Nanobody variants against a fission yeast protein

The target is the mitochondrial NADH-ubiquinone oxidoreductase 24 kDa subunit homolog C11E3.12 from Schizosaccharomyces pombe.

Target sequence: MKPIRFFKPENLQLAKAILARYPLRFQSAALVPLLDLAQRQHGTWIPPTAMYEIASLAGVSIDYVHSLILAYPNDFFWRPKKPRVRICNSWMCQQAAEEQGNSNWDSQCRSVATKYGFDVENTGCLGNCFQGPAMWINDKIYGVNTKEKLVDIMEALTQKKN

Starting nanobody, numbered sequentially along the chain: EVQLVESGGGLVQPGGSLRLSCAASGFTFSDFAMGWFRQAPGQEREFVALITWSGGNTSYEDSAKGRFTISRDNAKNTVYLQMNSLKPEDTGVYFCAASYGLWWDSRGYSNWGQGTQVTVSS

Predicted starting complex, target first:
């Protein structure tokens, strides 16, 4: 018997304590706190190993655990949500990049953002093209005119040094 | 090697009592919830009782409630079933089983004993 282990020892004990607070045969009421604990341990989402351990501990089907996650899509996530960058490709931003000597600016931005794990998309003008090349990073508008500035932003947002 | 060994079964008259024991070895006993199941001839194993990892909570099938008491001693790696007011319908082979979690059917239990026979007959 080799159960799938996700919870760290301290969190496994807390998970068992959570389950013990509910009447037996109604331990499914403990699933929301257990999912919250699992997501907090993993960071921002609940991996399949956590779903299987929760189902095993609580005596419920994996399908029930998965359906509960889907029922609360603003609270629980079952896969990592990749951060994203939307690079403005409007005529005005293209001209601003060319005036700054960065005719391959889109390619440079894609290279840096991808290195930090961001999904990269193009977008039309979102109202900041007059401030130089514009991009959305996690739904916040930036005017970014150097690779160094972009790296600084990416490091601050991911706490990664490259 | 994981082992669960039941004992304490026997022949008893209706209204009588028996105390079953299940000695566990080869695993960290306190990490597992424990259950008792019974199997009558020609039937599937049926849930009787379960006890949580620490022994703080118990659950029973409807006909056992008030008559049977499950307990555990984690220092002795042993789970017990005290059966009082026995009825002929309690007859069967009683199995102890270990589960990682809280399960009321056999599919949640991965380690089983060989069973001990309980016969309630006039």
């Amino acid at each position: 018997m080799k159960p799938i282990r996700f919870f760290k020892p301290e969190n496994l004990q807390l998970a068992k304590a959570i389950l013990a607070r509910y009447p037996l045969r109604f331990q499914s009421a403990a699933l929301v706190p257990l999912l919250d604990l699992a997501q907090r341990q993993h960071g921002t989402w609940i991996p399949p190993t956590a779903m299987y351990e929760i189902a095993s501990l609580a005596g419920v089907s994996i399908d029930y655990v998965h359906s509960l996650i889907l029922a609360y899509p603003n609270d629980f996530f079952w896969r990592p949500k990749k951060p994203r960058v939307r690079i403005c490709n409007s005529w005005m931003c293209q001209q601003a990049a060319e005036e700054q000597g960065n005719s391959n600016w889109d390619s440079q931005c894609r290279s840096v953002a991808t290195k930090y794990g961001f999904d990269v998309e193009n977008t039309g003008c979102l109202g900041n093209c007059f401030q130089g090349p514009a991009m959305w990073i996690n739904d916040k508008i930036y005017g970014v005119n150097t690779k160094e500035k972009l790296v600084d932003i990416m490091e601050a947002l991911t706490q990664k040094k490259n | 090697e994981v082992q669960l060994v039941e004992s304490g079964g026997g022949l008893v008259q209706p209204g009588g009592s028996l105390r079953l024991s299940c000695a566990a070895s080869g695993f960290t006993f306190s990490d597992f919830a424990m259950g008792w199941f019974r199997q009558a001839p020609g039937q599937e194993r049926e849930f009787v009782a379960l006890i949580t990892w620490s022994g703080g909570n118990t659950s029973y099938e409807d006909s056992a409630k008030g008559r049977f008491t499950i307990s555990r001693d984690n220092a002795k790696n042993t789970v017990y079933l005290q059966m009082n007011s026995l009825k002929p319908e309690d007859t069967g082979v009683y199995f102890c089983a270990a589960s990682y979690g809280l399960w009321w059917d056999s599919r949640g239990y991965s380690n089983w004993g060989q069973g001990t026979q309980v016969t309630v007959s006039s």

Every structure and every effect on binding described here is a computed prediction rather than a measurement.

If the T58W/S59N variant were built, would it be expected to beat the starting nanobody at binding the target?

Result: Probably not; it is predicted to fall far short. In the binder's CDR2 loop, Ser59 rests against target Leu24, while Thr58 only grazes it. After the mutations, the binder cannot be placed reliably on the target. Larger side chains may fit poorly beside this leucine, though either mutation could be responsible. The starting design remains the reference, the best design so far, on which the next trial is built.

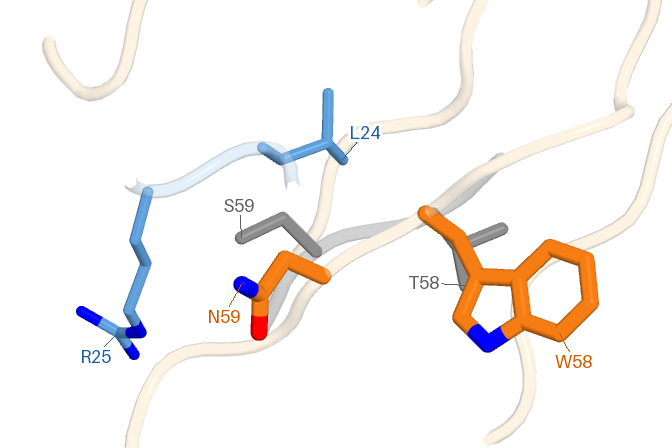
T58W/S59N near target Leu24 and Arg25, with old side chains in gray, new ones in orange and target residues in blue. Dashes in these pictures mark polar contacts in a single prediction; the text goes by what most predictions agree on, which may be fewer bonds.

Would T52K make a stronger or a weaker candidate for binding?

Result: Much weaker, by the prediction. Binder Thr52 also lies against target Leu24, and with lysine in its place no dependable binding arrangement emerges. A likely reason is that a long, charged side chain is a poor substitute for compact threonine next to a hydrophobic residue. Thr52 stays.

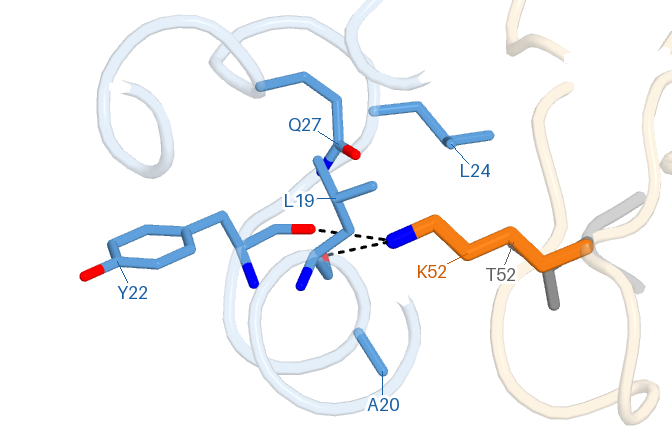
T52K with target Leu19, Ala20, Tyr22, Leu24 and Gln27.

Does W53Y hurt or help predicted binding?

Result: It hurts greatly. Binder Trp53, in CDR2, lies against Lys16 on a target helix. A broad indole ring suits the long hydrocarbon stretch of a lysine side chain. Tyrosine is aromatic too, but smaller, and the variant's position on the target becomes uncertain, which suggests that an aromatic ring alone is not enough. The reference keeps Trp53.

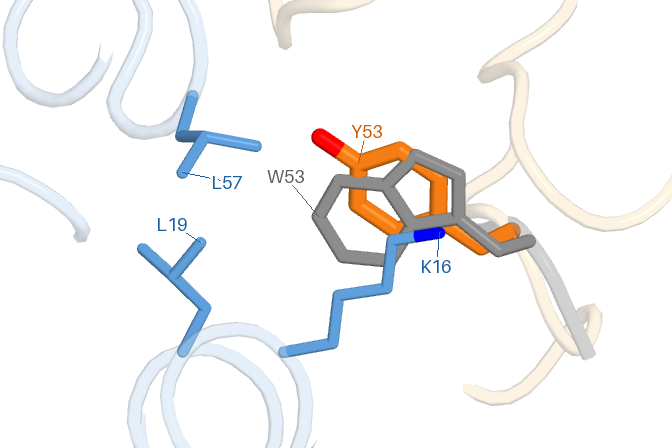
W53Y with target Lys16, Leu19 and Leu57.

Is the T58M/S110L variant modelled to bind more tightly or more loosely than the reference?

Result: Far more loosely, unfortunately. Binder Thr58 only brushes target Leu24, and Ser110, in the binder's CDR3, hardly reaches target Met1. Such faint contacts do not explain why the variant lacks a convincing bound structure. Both trials that enlarge position 58 fare badly, which casts suspicion on it, but neither changes it alone. Both mutations are dropped.

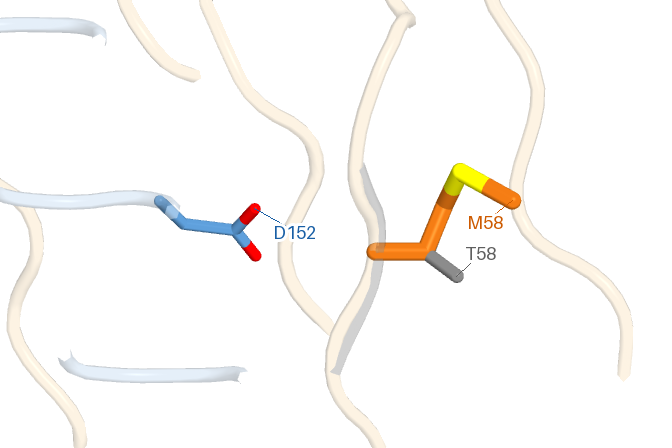
T58M near target Asp152, with the old binder laid onto the new pose.

How does W53F change the expected affinity for the target?

Result: It probably lowers it a great deal. Binder Trp53 leans on target Lys16, whereas the phenylalanine variant has no trustworthy placement. Phenylalanine lacks tyrosine's hydroxyl, so that group is unlikely to be the whole problem with W53Y. Both replacements give up the size and shape of the indole, which this position appears to need. The reference is unchanged.

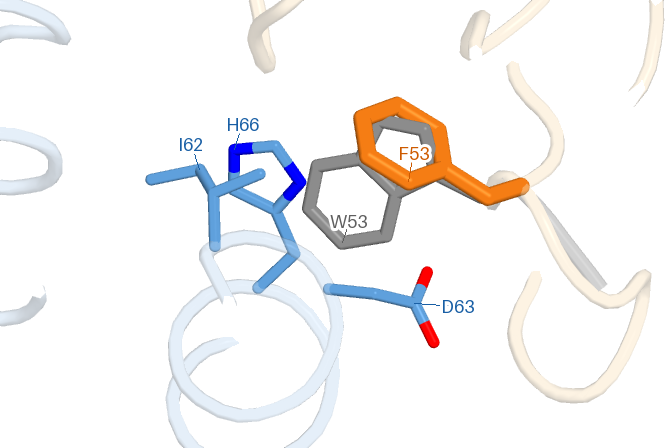
W53F near target Ile62, Asp63 and His66, with the old binder laid onto the new pose.

Assuming N57S/S59D were built, would it outdo the reference in predicted binding?

Result: Most likely yes, by a slight margin. Binder positions 57 and 59 sit against target Leu24 both before and after, and Asp59 adds a salt bridge to the neighbouring target Arg25. That charge pairing is a plausible source of the gain, although Ser57 may contribute. Aspartate is about as large as asparagine, so bulk at 59 alone is unlikely to explain the first trial. N57S/S59D is carried forward in the new reference.

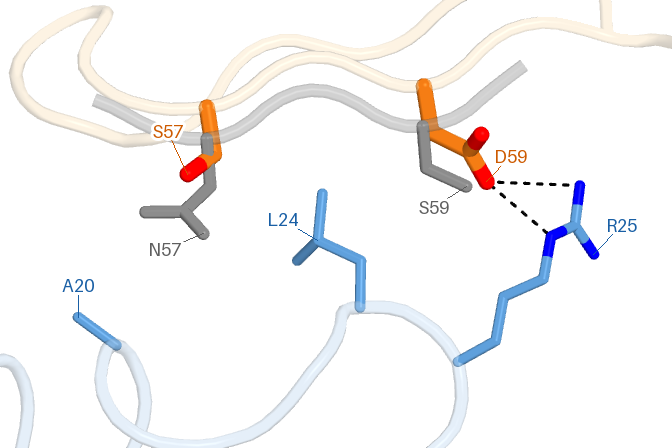
N57S/S59D with target Ala20, Leu24 and Arg25.

Would F32Y/Y100W/N111Y be a stronger or a weaker candidate than this reference?

Result: Far stronger, the prediction suggests. In CDR3, binder Tyr100 contacts target Pro3, Glu53 and Leu57 and hydrogen bonds to Glu53. Trp100 retains that bond and the contacts with Pro3 and Leu57, while also reaching target Arg5 and Leu12. The larger ring seems to span the target's N-terminal loop and nearby helical residues while still offering a hydrogen bond donor.

Binder Phe32 and Asn111 have no consistent target contact in the reference. Their replacements make light ones, Tyr32 with target Pro3 and Arg5, and Tyr111 with target Met1 and Lys2. Trp100 has the most substantial contacts, but the credit belongs to the set, and all three mutations enter the reference.

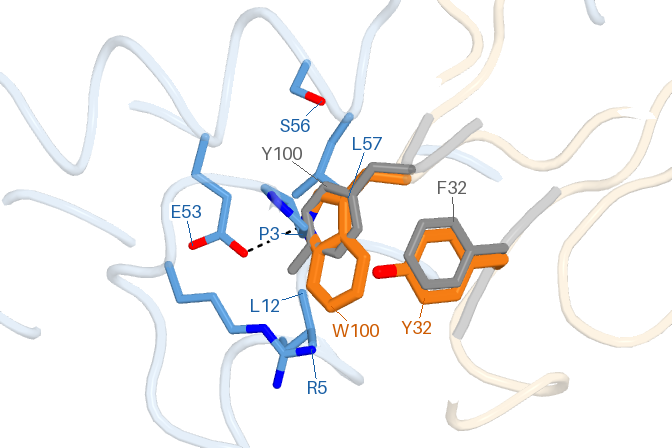
Y100W and F32Y with target Pro3, Arg5, Leu12, Glu53, Ser56 and Leu57.

Is Y32F/W53F/Y111N predicted to help or hurt binding?

Result: It hurts badly. The variant undoes the two lightly engaged tyrosines and shrinks binder Trp53, which in this reference covers target Leu19 as well as Lys16. No reliable complex results. W53F was already damaging alone, so it is a reasonable suspect, though the reversions may add to the loss. None of these mutations is kept.

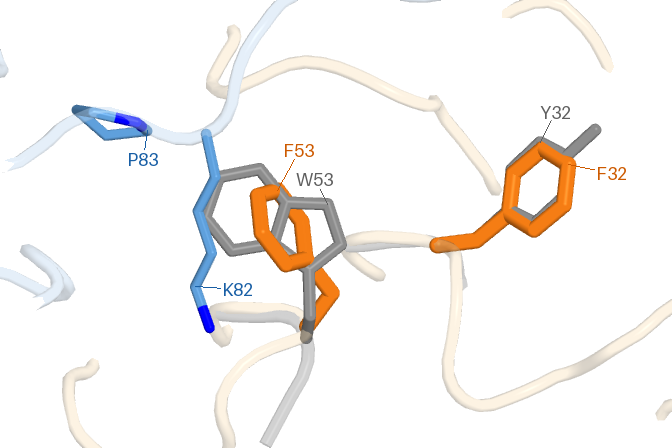
W53F and Y32F near target Lys82 and Pro83, with the old binder laid onto the new pose.

Would you expect the S110Q variant to bind more tightly or more loosely than the reference?

Result: Neither; it is modelled to bind about as well. Binder Gln110 skims target Met1 just as serine does, so the longer side chain finds no new partner. Elsewhere, binder Trp53 loses its contact with target Leu19, with no evident net cost. The reference retains Ser110.

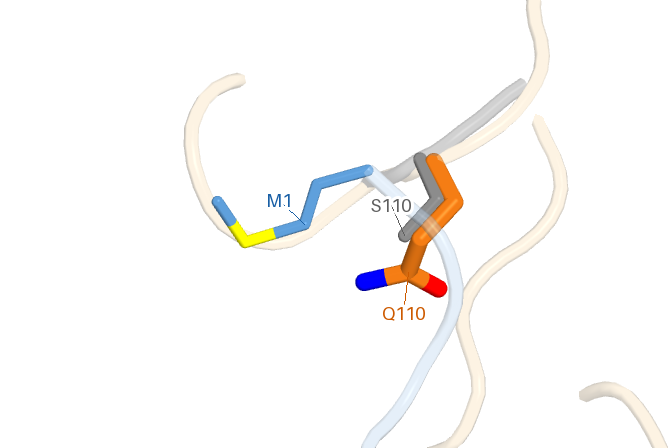
S110Q with target Met1.

What does Y32F/W100M/Y111N do to the computed affinity?

Result: It probably lowers it sharply. Binder Trp100 nestles among target Pro3, Arg5, Leu12 and Leu57 and hydrogen bonds to Glu53, but the variant has no well-defined place on the target. With positions 32 and 111 reverted, it differs from the earlier N57S/S59D design only in having methionine instead of tyrosine at 100. That design has a defined interface, so position 100 seems to need a flat ring, a side-chain hydrogen bond donor, or both. Methionine offers neither, and the reference stands.

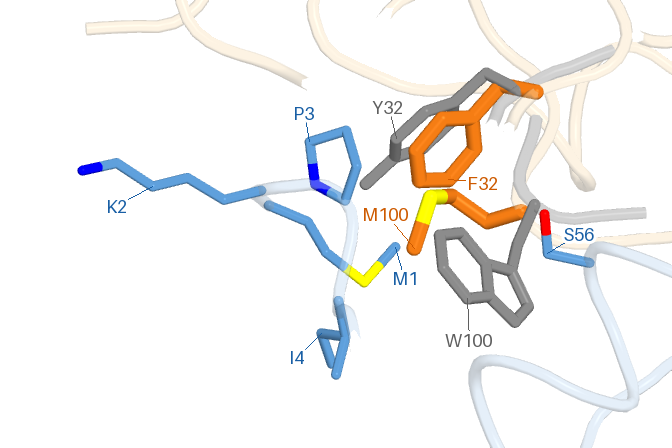
W100M and Y32F near target Met1, Lys2, Pro3, Ile4 and Ser56, with the old binder laid onto the new pose.

If Y32F/W103F/Y111N were made, would it beat the reference at binding?

Result: Probably not; it is predicted to fall far behind. Trp103, in the binder's CDR3, lies over target Ser56, Gly59 and Val60, where a helix gives way to a loop, and hydrogen bonds to the Ser56 backbone. Phenylalanine has less surface and no ring NH to donate, which may be why the variant's binding mode is uncertain. The light contacts of binder Tyr32 and Tyr111 are also at stake, however, so W103F cannot take all the blame. The variant is set aside.

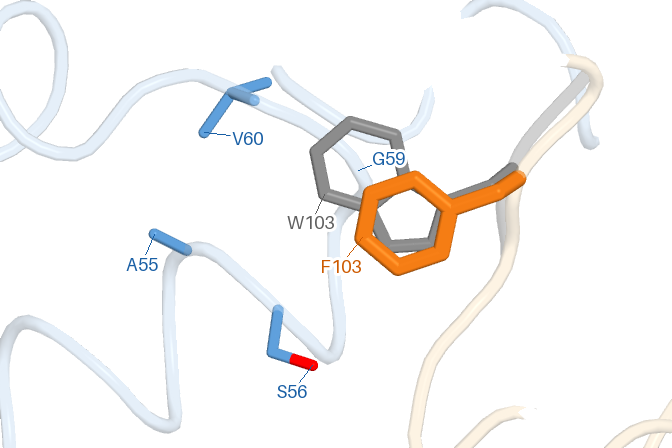
W103F with target Ala55, Ser56, Gly59 and Val60.

Does S110H give a stronger or a weaker candidate for binding?

Result: Neither; it seems equivalent in the prediction. Binder Ser110 has only a glancing contact with target Met1, while histidine settles against target Pro3. A ring against a proline is often favorable, but a new contact need not bring a net gain. Ser110 again stays.

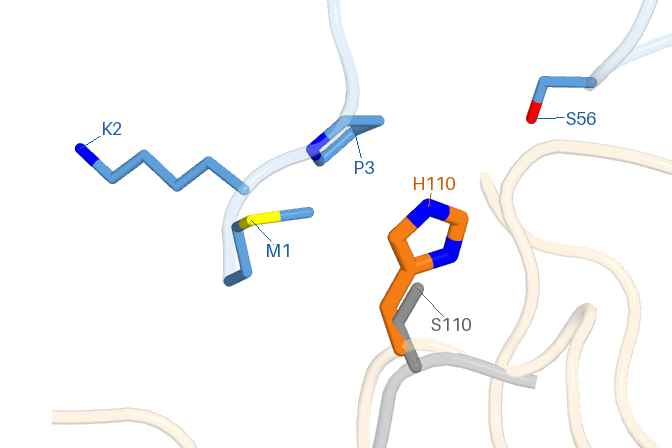
S110H with target Met1, Lys2, Pro3 and Ser56.

Does S110N hurt or help the modelled binding?

Result: It helps slightly. In place of serine's faint contact, binder Asn110 hydrogen bonds to the backbone of target Met1 through both its own backbone and its side chain. Asparagine's amide may have a suitable reach, since the longer glutamine makes no such bonds. Binder Asp31, in CDR1, also gains a salt bridge with target Lys16, so part of the benefit could be indirect. S110N joins the reference.

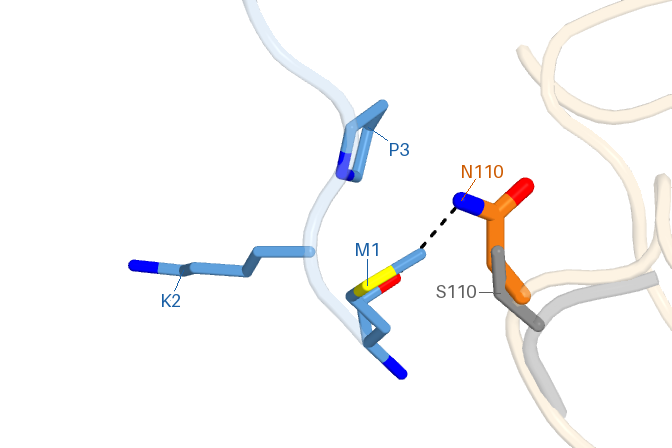
S110N with target Met1, Lys2 and Pro3.

Is the L102H variant predicted to hold the target more tightly or more loosely than the reference does?

Result: Much more loosely. Leu102, in the binder's CDR3, presses against target Gln27, and its backbone hydrogen bonds to that of target Leu57. His102 instead contacts target Leu24 and hydrogen bonds to Gln27, and the backbone link disappears. Binder Asn110 picks up a contact with target Pro3, but binder Asp31, Tyr32 and Trp53 lose their respective interactions with target Lys16, Pro3 and Leu19. The polar ring may shift the binder's seating, at a greater cost than its new contacts repay. Leu102 is retained.

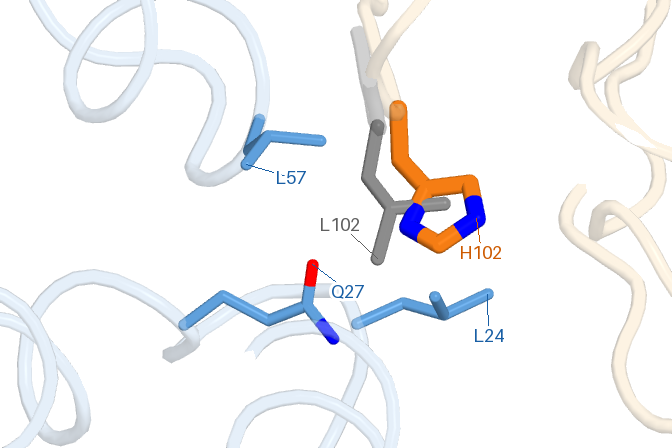
L102H with target Leu24, Gln27 and Leu57.

The best design overall carries F32Y/N57S/S59D/Y100W/S110N/N111Y. It ranks far above the start in predicted binding, and its interface is modelled with confidence.

Final sequence: EVQLVESGGGLVQPGGSLRLSCAASGFTFSDYAMGWFRQAPGQEREFVALITWSGGSTDYEDSAKGRFTISRDNAKNTVYLQMNSLKPEDTGVYFCAASWGLWWDSRGYNYWGQGTQVTVSS

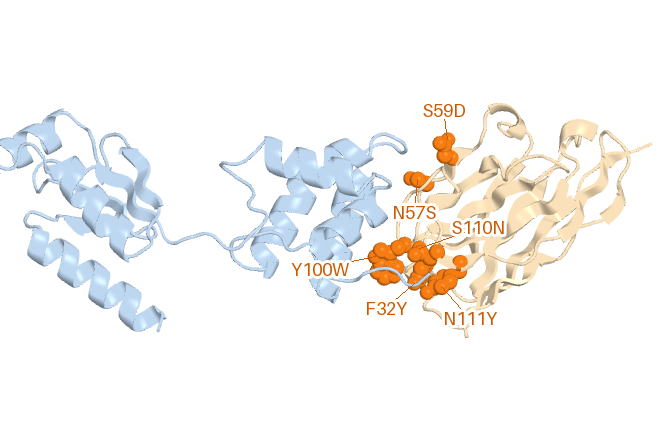
The whole final complex, with the target in pale blue, the binder in pale orange and side chains that differ from the start as orange spheres.

Against this target, the predictions favor an interface built around large aromatic side chains. Binder Trp53 covers target Lys16 and Leu19. Binder Trp100 meets target Pro3, Arg5, Leu12 and Leu57 while hydrogen bonding to Glu53, and binder Trp103 lies over target Ser56, Gly59 and Val60 with a hydrogen bond to the Ser56 backbone. Leucine at binder position 102 preserves the backbone link to target Leu57. Binder Trp104 rests on target Leu24 and Arg25, though no trial tests it.

Around this core, the predictions favor compact residues at binder positions 52 and 57 beside target Leu24, and aspartates at 59 and 31 facing target Arg25 and Lys16, although Asp31 is never varied. Asparagine at 110 offers a slight advantage beside the target's N-terminal backbone. Tyrosines at 32 and 111 belong to the favored combination, with their individual worth unresolved.

The predictions disfavor smaller rings at binder position 53, lysine at 52 and histidine at 102. Methionine at 100 also looks unfavorable, as, with less certainty, do phenylalanine at 103 and bulky residues at 58, all of which appear only alongside other mutations.